The target is a YdbC family protein from Eubacteriales.

Target sequence: MKLKFEIYKHIGDISQSNNGWTKELNYVSWDDREPVYDIRTLSSDHTEYGKGVTITQGEMKRLQELIKDRVVF

Starting nanobody (numbered sequentially along the chain): QVQLVESGGGLVQAGDSLRLSCAASGLTSSIYRMGWFRQAPGREREFVASISSSGNTYYGTDSVKGRFAISRDNAKNTMYLQMNSLKPEDTAVYYCAALVGRSIVTAFGYWGQGTQVTVSS

Predicted structure:
């Protein structure tokens, strides 16, 4: 049985796949737990979620530092 | 459907307290979680606090958690936000929101019109 995925804030879409799923950054609560940042795929109608990772607030701050001067576009 | 009405905003001095209320009406038995969000001029809306029907509470930042307290009266379908030791940076429109539904994926889908809180230095 899948855990409930409660979106507190949709922060943005990162990409879309050919099958209509979106990779998104959201601030979410899993199964009534303390909210975290989360990157994962969601179905186009937002009824299902795929694989992804959770990112704590501290981890997000560190991630911001890592990418601001180091990522080449 | 669910309707949300905020009250209790206003103009206060730094260090003052305010208590915001959010009255819910309509199909209130479907509400699993209520929350407070705020938006200051030129900034993105941010999460302040939430409370579930079972009383579990979460806060957006450490500075809010030490000064703000969310509570809920299930019999009155009303949520409160007690804001103490207010600072000018707390100035924002405060929105009440409700998370409704039984799906595996849900989001805050019902919002009040907002109440202005202004904290002068």
């Amino acid at each position: 049985m899948k855990l409930k995925f409660e979106i507190y804030k949709h922060i943005g879409d990162i990409s879309q796949s050919n099958n209509g799923w979106t990779k998104e950054l959201n601030y979410v609560s899993w199964d009534d737990r303390e909210p975290v940042y989360d990157i994962r795929t969601l179905s186009s109608d937002h009824t299902e979620y795929g694989k992804g990772v959770t990112i704590t607030q501290g981890e997000m701050k560190r991630l911001q530092e890592l990418i601001k001067d180091r990522v080449v576009f | 459907q669910v309707q949300l009405v905020e009250s209790g905003g206003g103009l206060v001095q730094a260090g003052d307290s305010l208590r915001l209320s959010c009255a819910a009406s309509g199909l209130t038995s479907s509400i699993y979680r209520m929350g407070w969000f705020r938006q200051a001029p030129g900034r993105e809306r941010e999460f302040v606090a939430s409370i579930s029907s079972s009383g579990n509470t979460y806060y957006g930042t450490d500075s809010v958690k030490g000064r703000f307290a969310i509570s809920r009266d299930n019999a009155k379908n009303t949520m409160y936000l007690q804001m103490n030791s207010l600072k000018p940076e707390d100035t924002a429109v405060y929105y009440c929101a409700a998370l409704v539904g039984r799906s595996i994926v849900t989001a805050f889908g019902y919002w009040g019109q907002g109440t202005q809180v202004t904290v002068s230095s």

All structures and binding changes described here are computational predictions, not experimental observations.

## Step 1: S52V

S52V, in the nanobody's CDR2, is predicted to impair binding. The original serine only grazes target D32, and with valine the model cannot place the nanobody with confidence. A branched, greasy side chain may be a poor neighbor for that carboxylate, though so faint a contact explains little. The starting design remains the current lead.

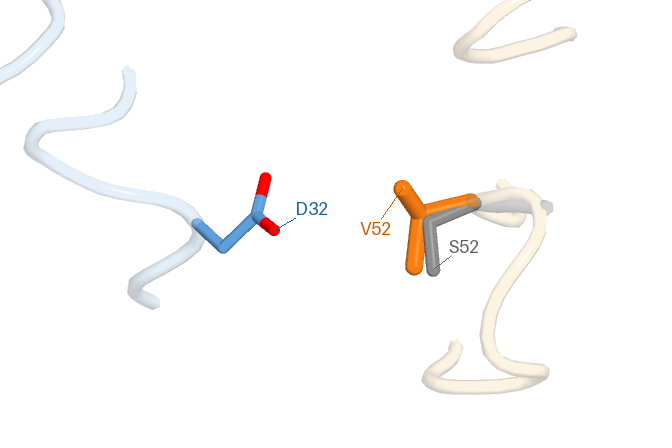
S52V beside target D32, with the old side chain in gray, the new one in orange and target residues in blue. In every panel, a dashed line is a polar contact in that particular model; a bond that most other predictions lack is treated as absent in the text.

## Step 2: V105F

With V105F in CDR3, predicted affinity falls sharply. The valine nestles against target F5 and the loop residues H46, T47 and E48, whereas the phenylalanine variant has no reliable binding mode. The likely reading is that this spot accommodates a compact hydrophobic group and lacks room for a ring.

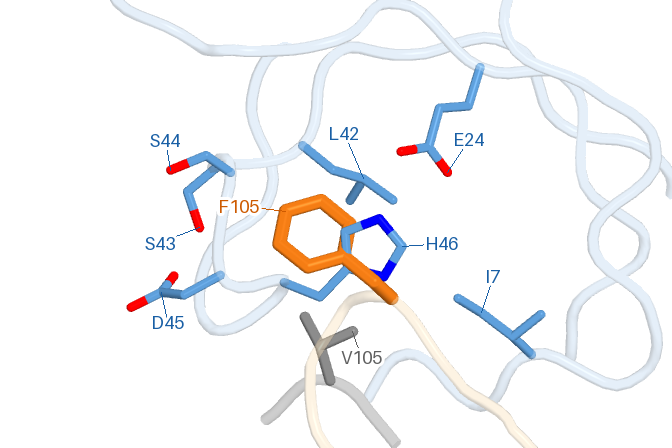
V105F laid onto the earlier design's pose, with target I7, E24, L42, S43, S44, D45 and H46.

## Step 3: R102H

The CDR3 mutation R102H leaves predicted binding essentially unchanged. Arginine and histidine both just brush target K4, which suggests that neither side chain contributes much. The current lead keeps its arginine.

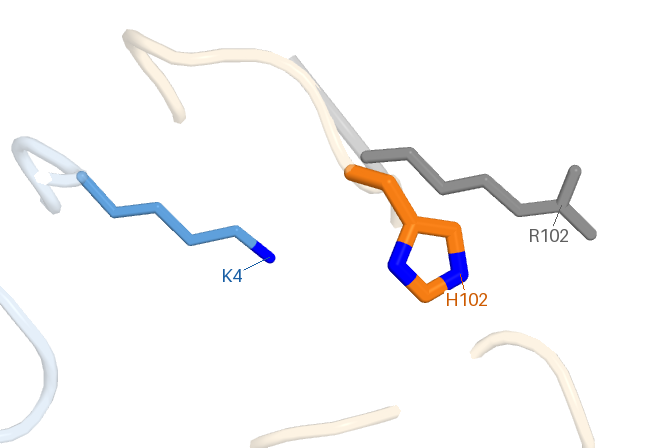
R102H next to target K4.

## Step 4: T106L

T106L, also in CDR3, comes out behind in the prediction. The threonine's backbone hydrogen-bonds to the backbone of target F5 and I7, pairing CDR3 with a target strand. Leucine could in principle make the same bonds, yet the modelled complex becomes uncertain. Threonine branches at its beta carbon, which favors an extended backbone, so it may help hold the shape that pairing requires.

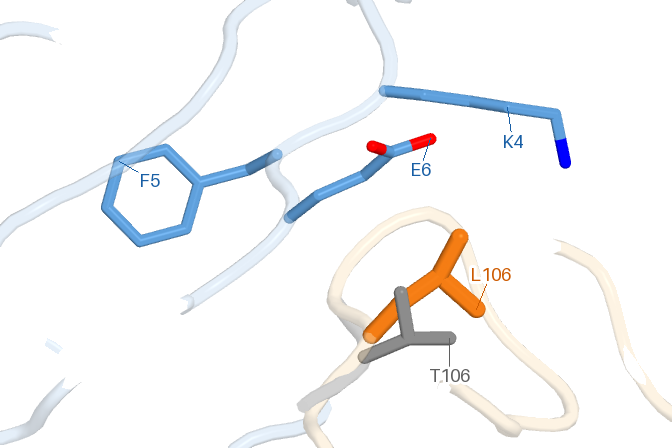
T106L with target K4, F5 and E6.

## Step 5: T106D

Aspartate at the same position, T106D, is predicted to bind far worse. No dependable pose remains to show the backbone bonds to target F5 and I7. Aspartate is a poor strand former, and here it would also bring a negative charge near target E6. Either could contribute.

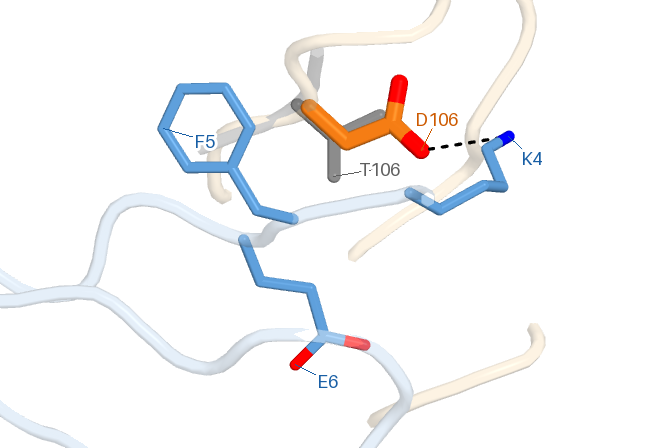
T106D with target K4, F5 and E6.

## Step 6: T106W

Predicted affinity also falls steeply with T106W, and again the model finds no convincing replacement for the strand-paired arrangement. Tryptophan is generally comfortable in strands, so its bulk is the more plausible problem. Taken together, the three substitutions suggest that this position needs a residue that is small, uncharged and suited to a strand, as threonine is.

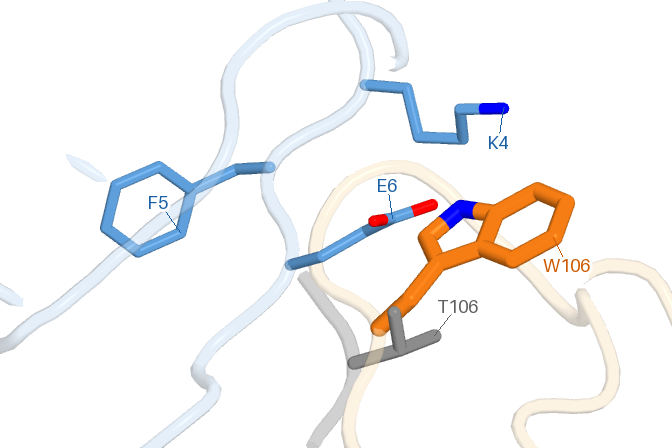
T106W with target K4, F5 and E6.

## Step 7: L99H

L99H, near the beginning of CDR3, is predicted to impair binding severely. Leucine rests against target E6, while the histidine variant cannot be positioned reliably. Histidine might seem a natural partner for glutamate, but it is mostly neutral at physiological pH, and its flat, polar ring may be unable to reproduce leucine's fit.

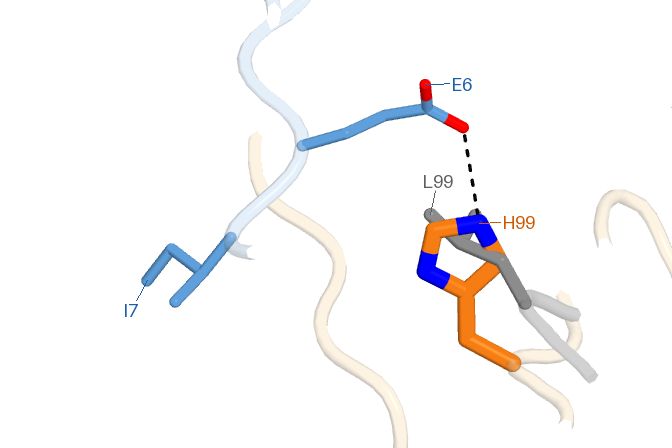
L99H with target E6 and I7.

## Step 8: F108Y

The CDR3 mutation F108Y comes out far behind in the prediction. Phenylalanine extends the strand pairing through a backbone hydrogen bond with target I7 and also leans against target Y8. Tyrosine adds only a hydroxyl, yet the pose becomes doubtful. The tip of the ring may lie somewhere too tight or too nonpolar for that group.

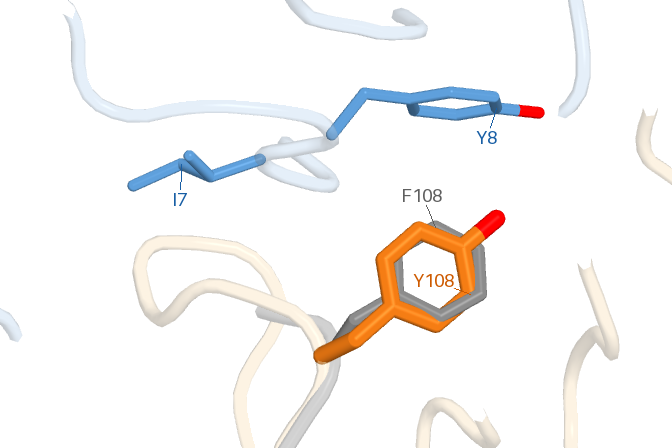
F108Y laid onto the earlier design's pose, with target I7 and Y8.

## Step 9: S52D

Back in CDR2, S52D brings a large drop in predicted affinity. Serine's light touch on target D32 gives way to a complex the model cannot resolve. Repulsion between the two aspartates could explain why this variant fares worse than the valine one. Since both replacements are bigger than serine, space may be limited as well.

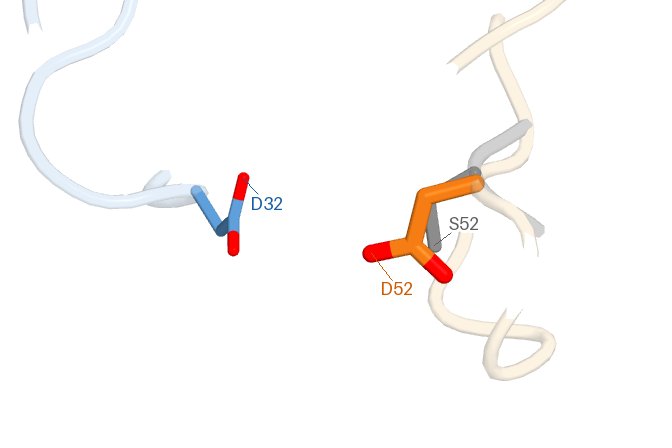
S52D beside target D32.

## Step 10: Y58P

The nanobody is predicted to bind worse with Y58P in CDR2. Tyrosine lies along target R33, E34 and P35 and hydrogen-bonds to the backbone of target D32 and E34. With proline, no trustworthy pose emerges. Proline removes both the aromatic ring and the hydroxyl while constraining the nanobody's backbone, so this mutation alone cannot tell us which change matters.

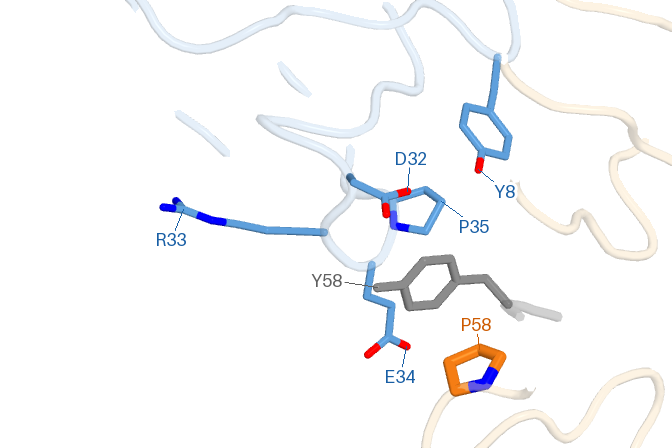
Y58P laid onto the earlier design's pose, with target Y8, D32, R33, E34 and P35.

## Step 11: Y58F

Y58F is predicted to improve binding, and it becomes the current lead. Phenylalanine gives up tyrosine's hydrogen bonds but keeps its contact with target R33, E34 and P35, and now lies against target D32 too. Elsewhere, nanobody Y32 gains contact with target D32, including a hydrogen bond, while nanobody R33 loses its salt bridge to target E6.

Set beside the proline result, this suggests that the ring is the useful part of residue 58. A hydroxyl must shed water to enter an interface, and its hydrogen bonds do not always repay that cost.

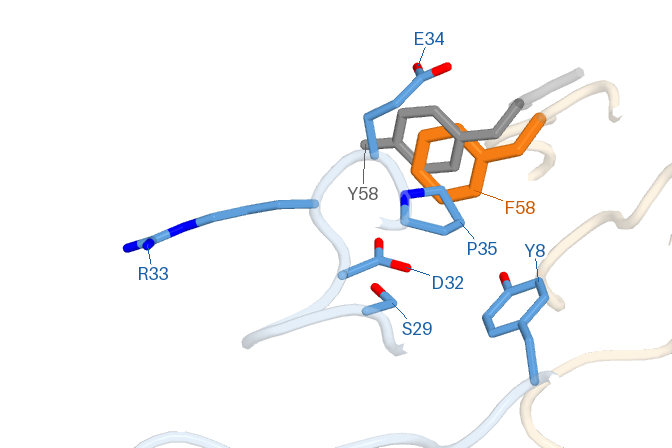
Y58F with target Y8, S29, D32, R33, E34 and P35.

## Step 12: N56R

Adding N56R in CDR2 raises predicted affinity, so the current lead now carries Y58F and N56R. Asparagine hydrogen-bonds to target D32, and arginine makes its bond to that residue's backbone. Nanobody R33 recovers its salt bridge to target E6, while nanobody Y32 loses its contacts with target D32.

A positive charge plausibly suits a loop containing target D32 and E34. The arginine forms no salt bridge in the model, however, so the gain may reflect longer-range attraction or the shifts in CDR1.

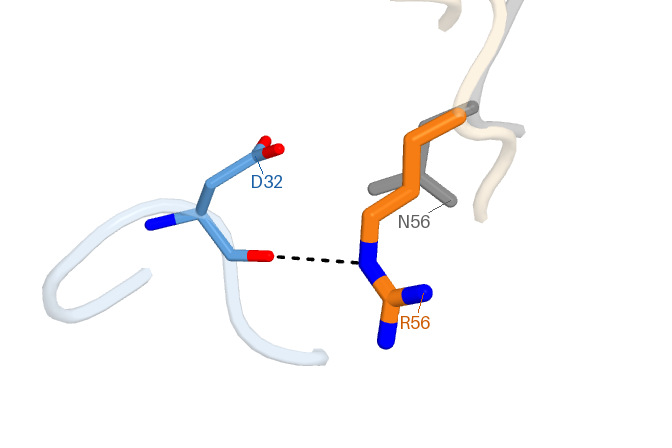
N56R beside target D32.

## Step 13: R33K

R33K, in the nanobody's CDR1, comes out ahead in the prediction and joins the current lead. Lysine does everything arginine did: it forms salt bridges with target E6 and D32, and it both hydrogen-bonds to and rests against target Y8. The only other change is a lost backbone hydrogen bond between nanobody R102 and target K4.

These contacts do not explain the gain. Lysine's smaller charged tip may fit more easily among its partners, but that is conjecture.

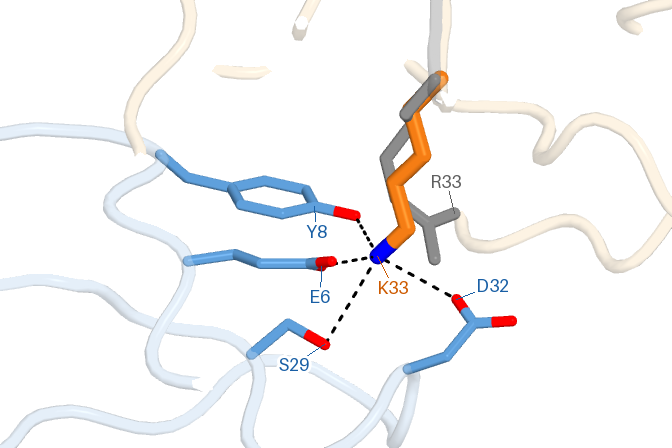
R33K with target E6, Y8, S29 and D32.

## Step 14: I104Y

Predicted affinity falls when I104Y is introduced into CDR3. In the current lead, isoleucine touches target K2, K4 and Y49 and shares a backbone hydrogen bond with target F5. Tyrosine preserves that bond and the K2 contact but loses K4 and Y49. Nanobody V105 picks up contact with target Y49, apparently without making up the difference. A branched aliphatic side chain seems to fit this patch better than a long, flat ring, and isoleucine stays.

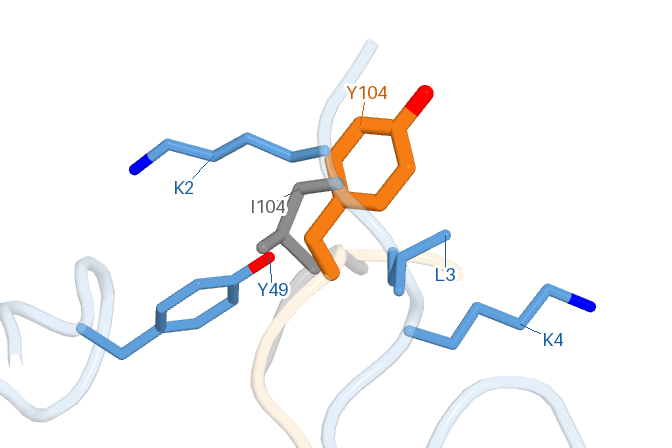
I104Y with target K2, L3, K4 and Y49.

## Step 15: G101Q

The CDR3 mutation G101Q is predicted to bind worse than the current lead. Glycine has no consistent contact with the target, whereas glutamine reaches target K4. Other contacts appear too: nanobody I104 with target L3, V105 with target Y49, and T106 with target E6.

More contact does not mean better predicted binding here, and the contacts leave the loss unexplained. Glycine may let the loop take a backbone shape that is strained for glutamine.

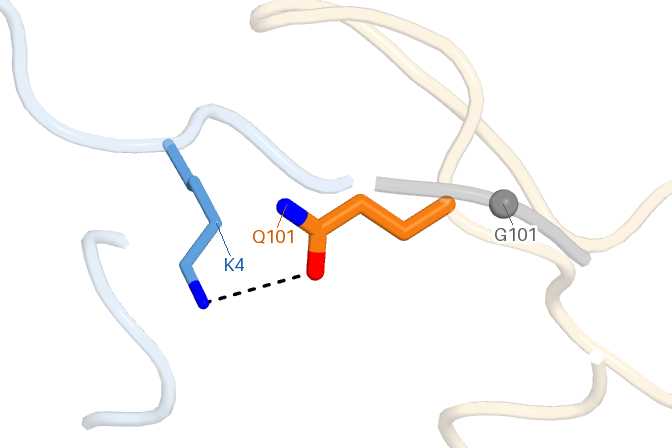
G101Q next to target K4.

## Step 16: A107S

A107S, in CDR3, makes no appreciable difference to predicted binding. Alanine and serine each only skim target I7, and the loss of contact between framework F47 and target Y27 has no evident net cost. The position seems to tolerate either small side chain, and the current lead retains alanine.

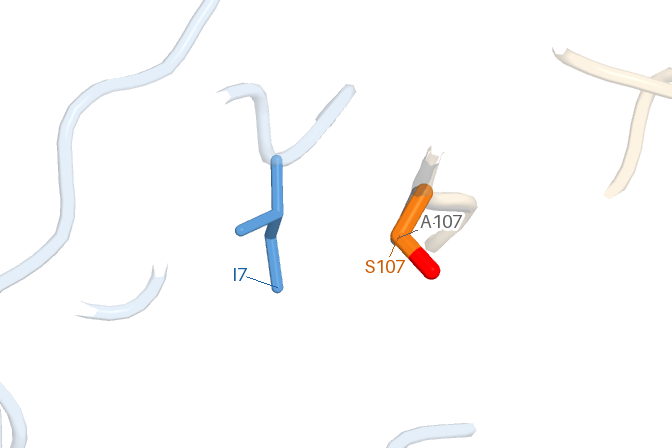
A107S beside target I7.

## Step 17: S50W

With S50W in CDR2, the nanobody is predicted to bind much worse. Serine sits against target Y8 and hydrogen-bonds to it, while the tryptophan variant yields no credible pose. Nanobody K33, F47 and F108 also gather around that tyrosine, so a large indole probably has nowhere to go.

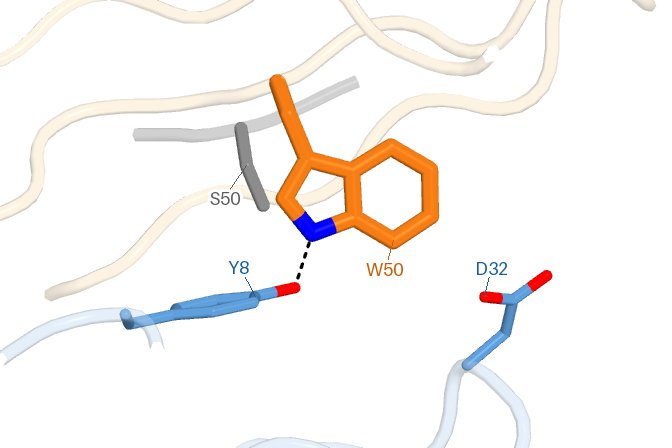
S50W with target Y8 and D32.

## The resulting design

The best design carries R33K, N56R and Y58F. It is predicted to bind far better than the starting nanobody, although the modelled interface is only moderately confident. In this model, nanobody Y32 again hydrogen-bonds to target D32, and it touches target E6 as well.

Final sequence: QVQLVESGGGLVQAGDSLRLSCAASGLTSSIYKMGWFRQAPGREREFVASISSSGRTFYGTDSVKGRFAISRDNAKNTMYLQMNSLKPEDTAVYYCAALVGRSIVTAFGYWGQGTQVTVSS

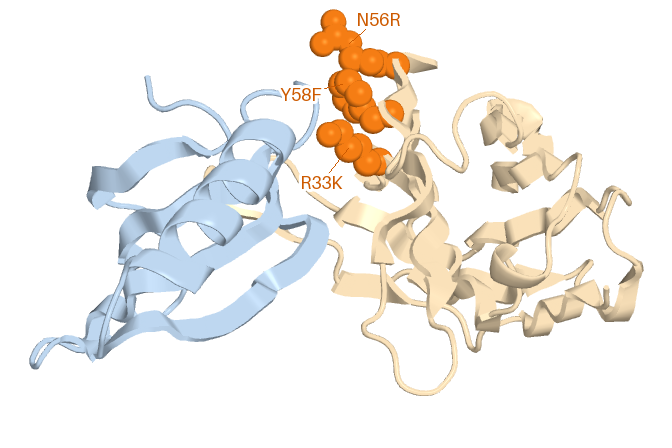
The whole final complex, with the target in pale blue, the nanobody in pale orange and the side chains that differ from the start as orange spheres.

## What this target wants

The predictions favor a CDR3 that pairs with the target's strand, with the backbones of nanobody residues 104, 106 and 108 bonding to target F5 and I7. They prefer compact branched side chains at I104, V105 and T106, leucine at 99, glycine at 101 and an unsubstituted phenyl ring at 108. Positions 102 and 107 accept the conservative swaps tried, without benefit.

Around target E6, Y8 and D32, the predictions favor positive charge and small polar neighbors: lysine at nanobody position 33, arginine at 56, and serines at 50 and 52. Phenylalanine at 58 suits the target loop from D32 to P35. In the framework, nanobody E44 and R45 engage target K9, and F47 meets target Y8 and Y27, though none of these was varied.

The changes to avoid, according to the predictions, are large rings at nanobody positions 50 and 104 through 106, aspartate at 52 or 106, proline at 58, and added polarity at 99 or 108. The modelled gains all come from CDR1 and CDR2, around the target's acidic residues, with the CDR3 sequence left intact.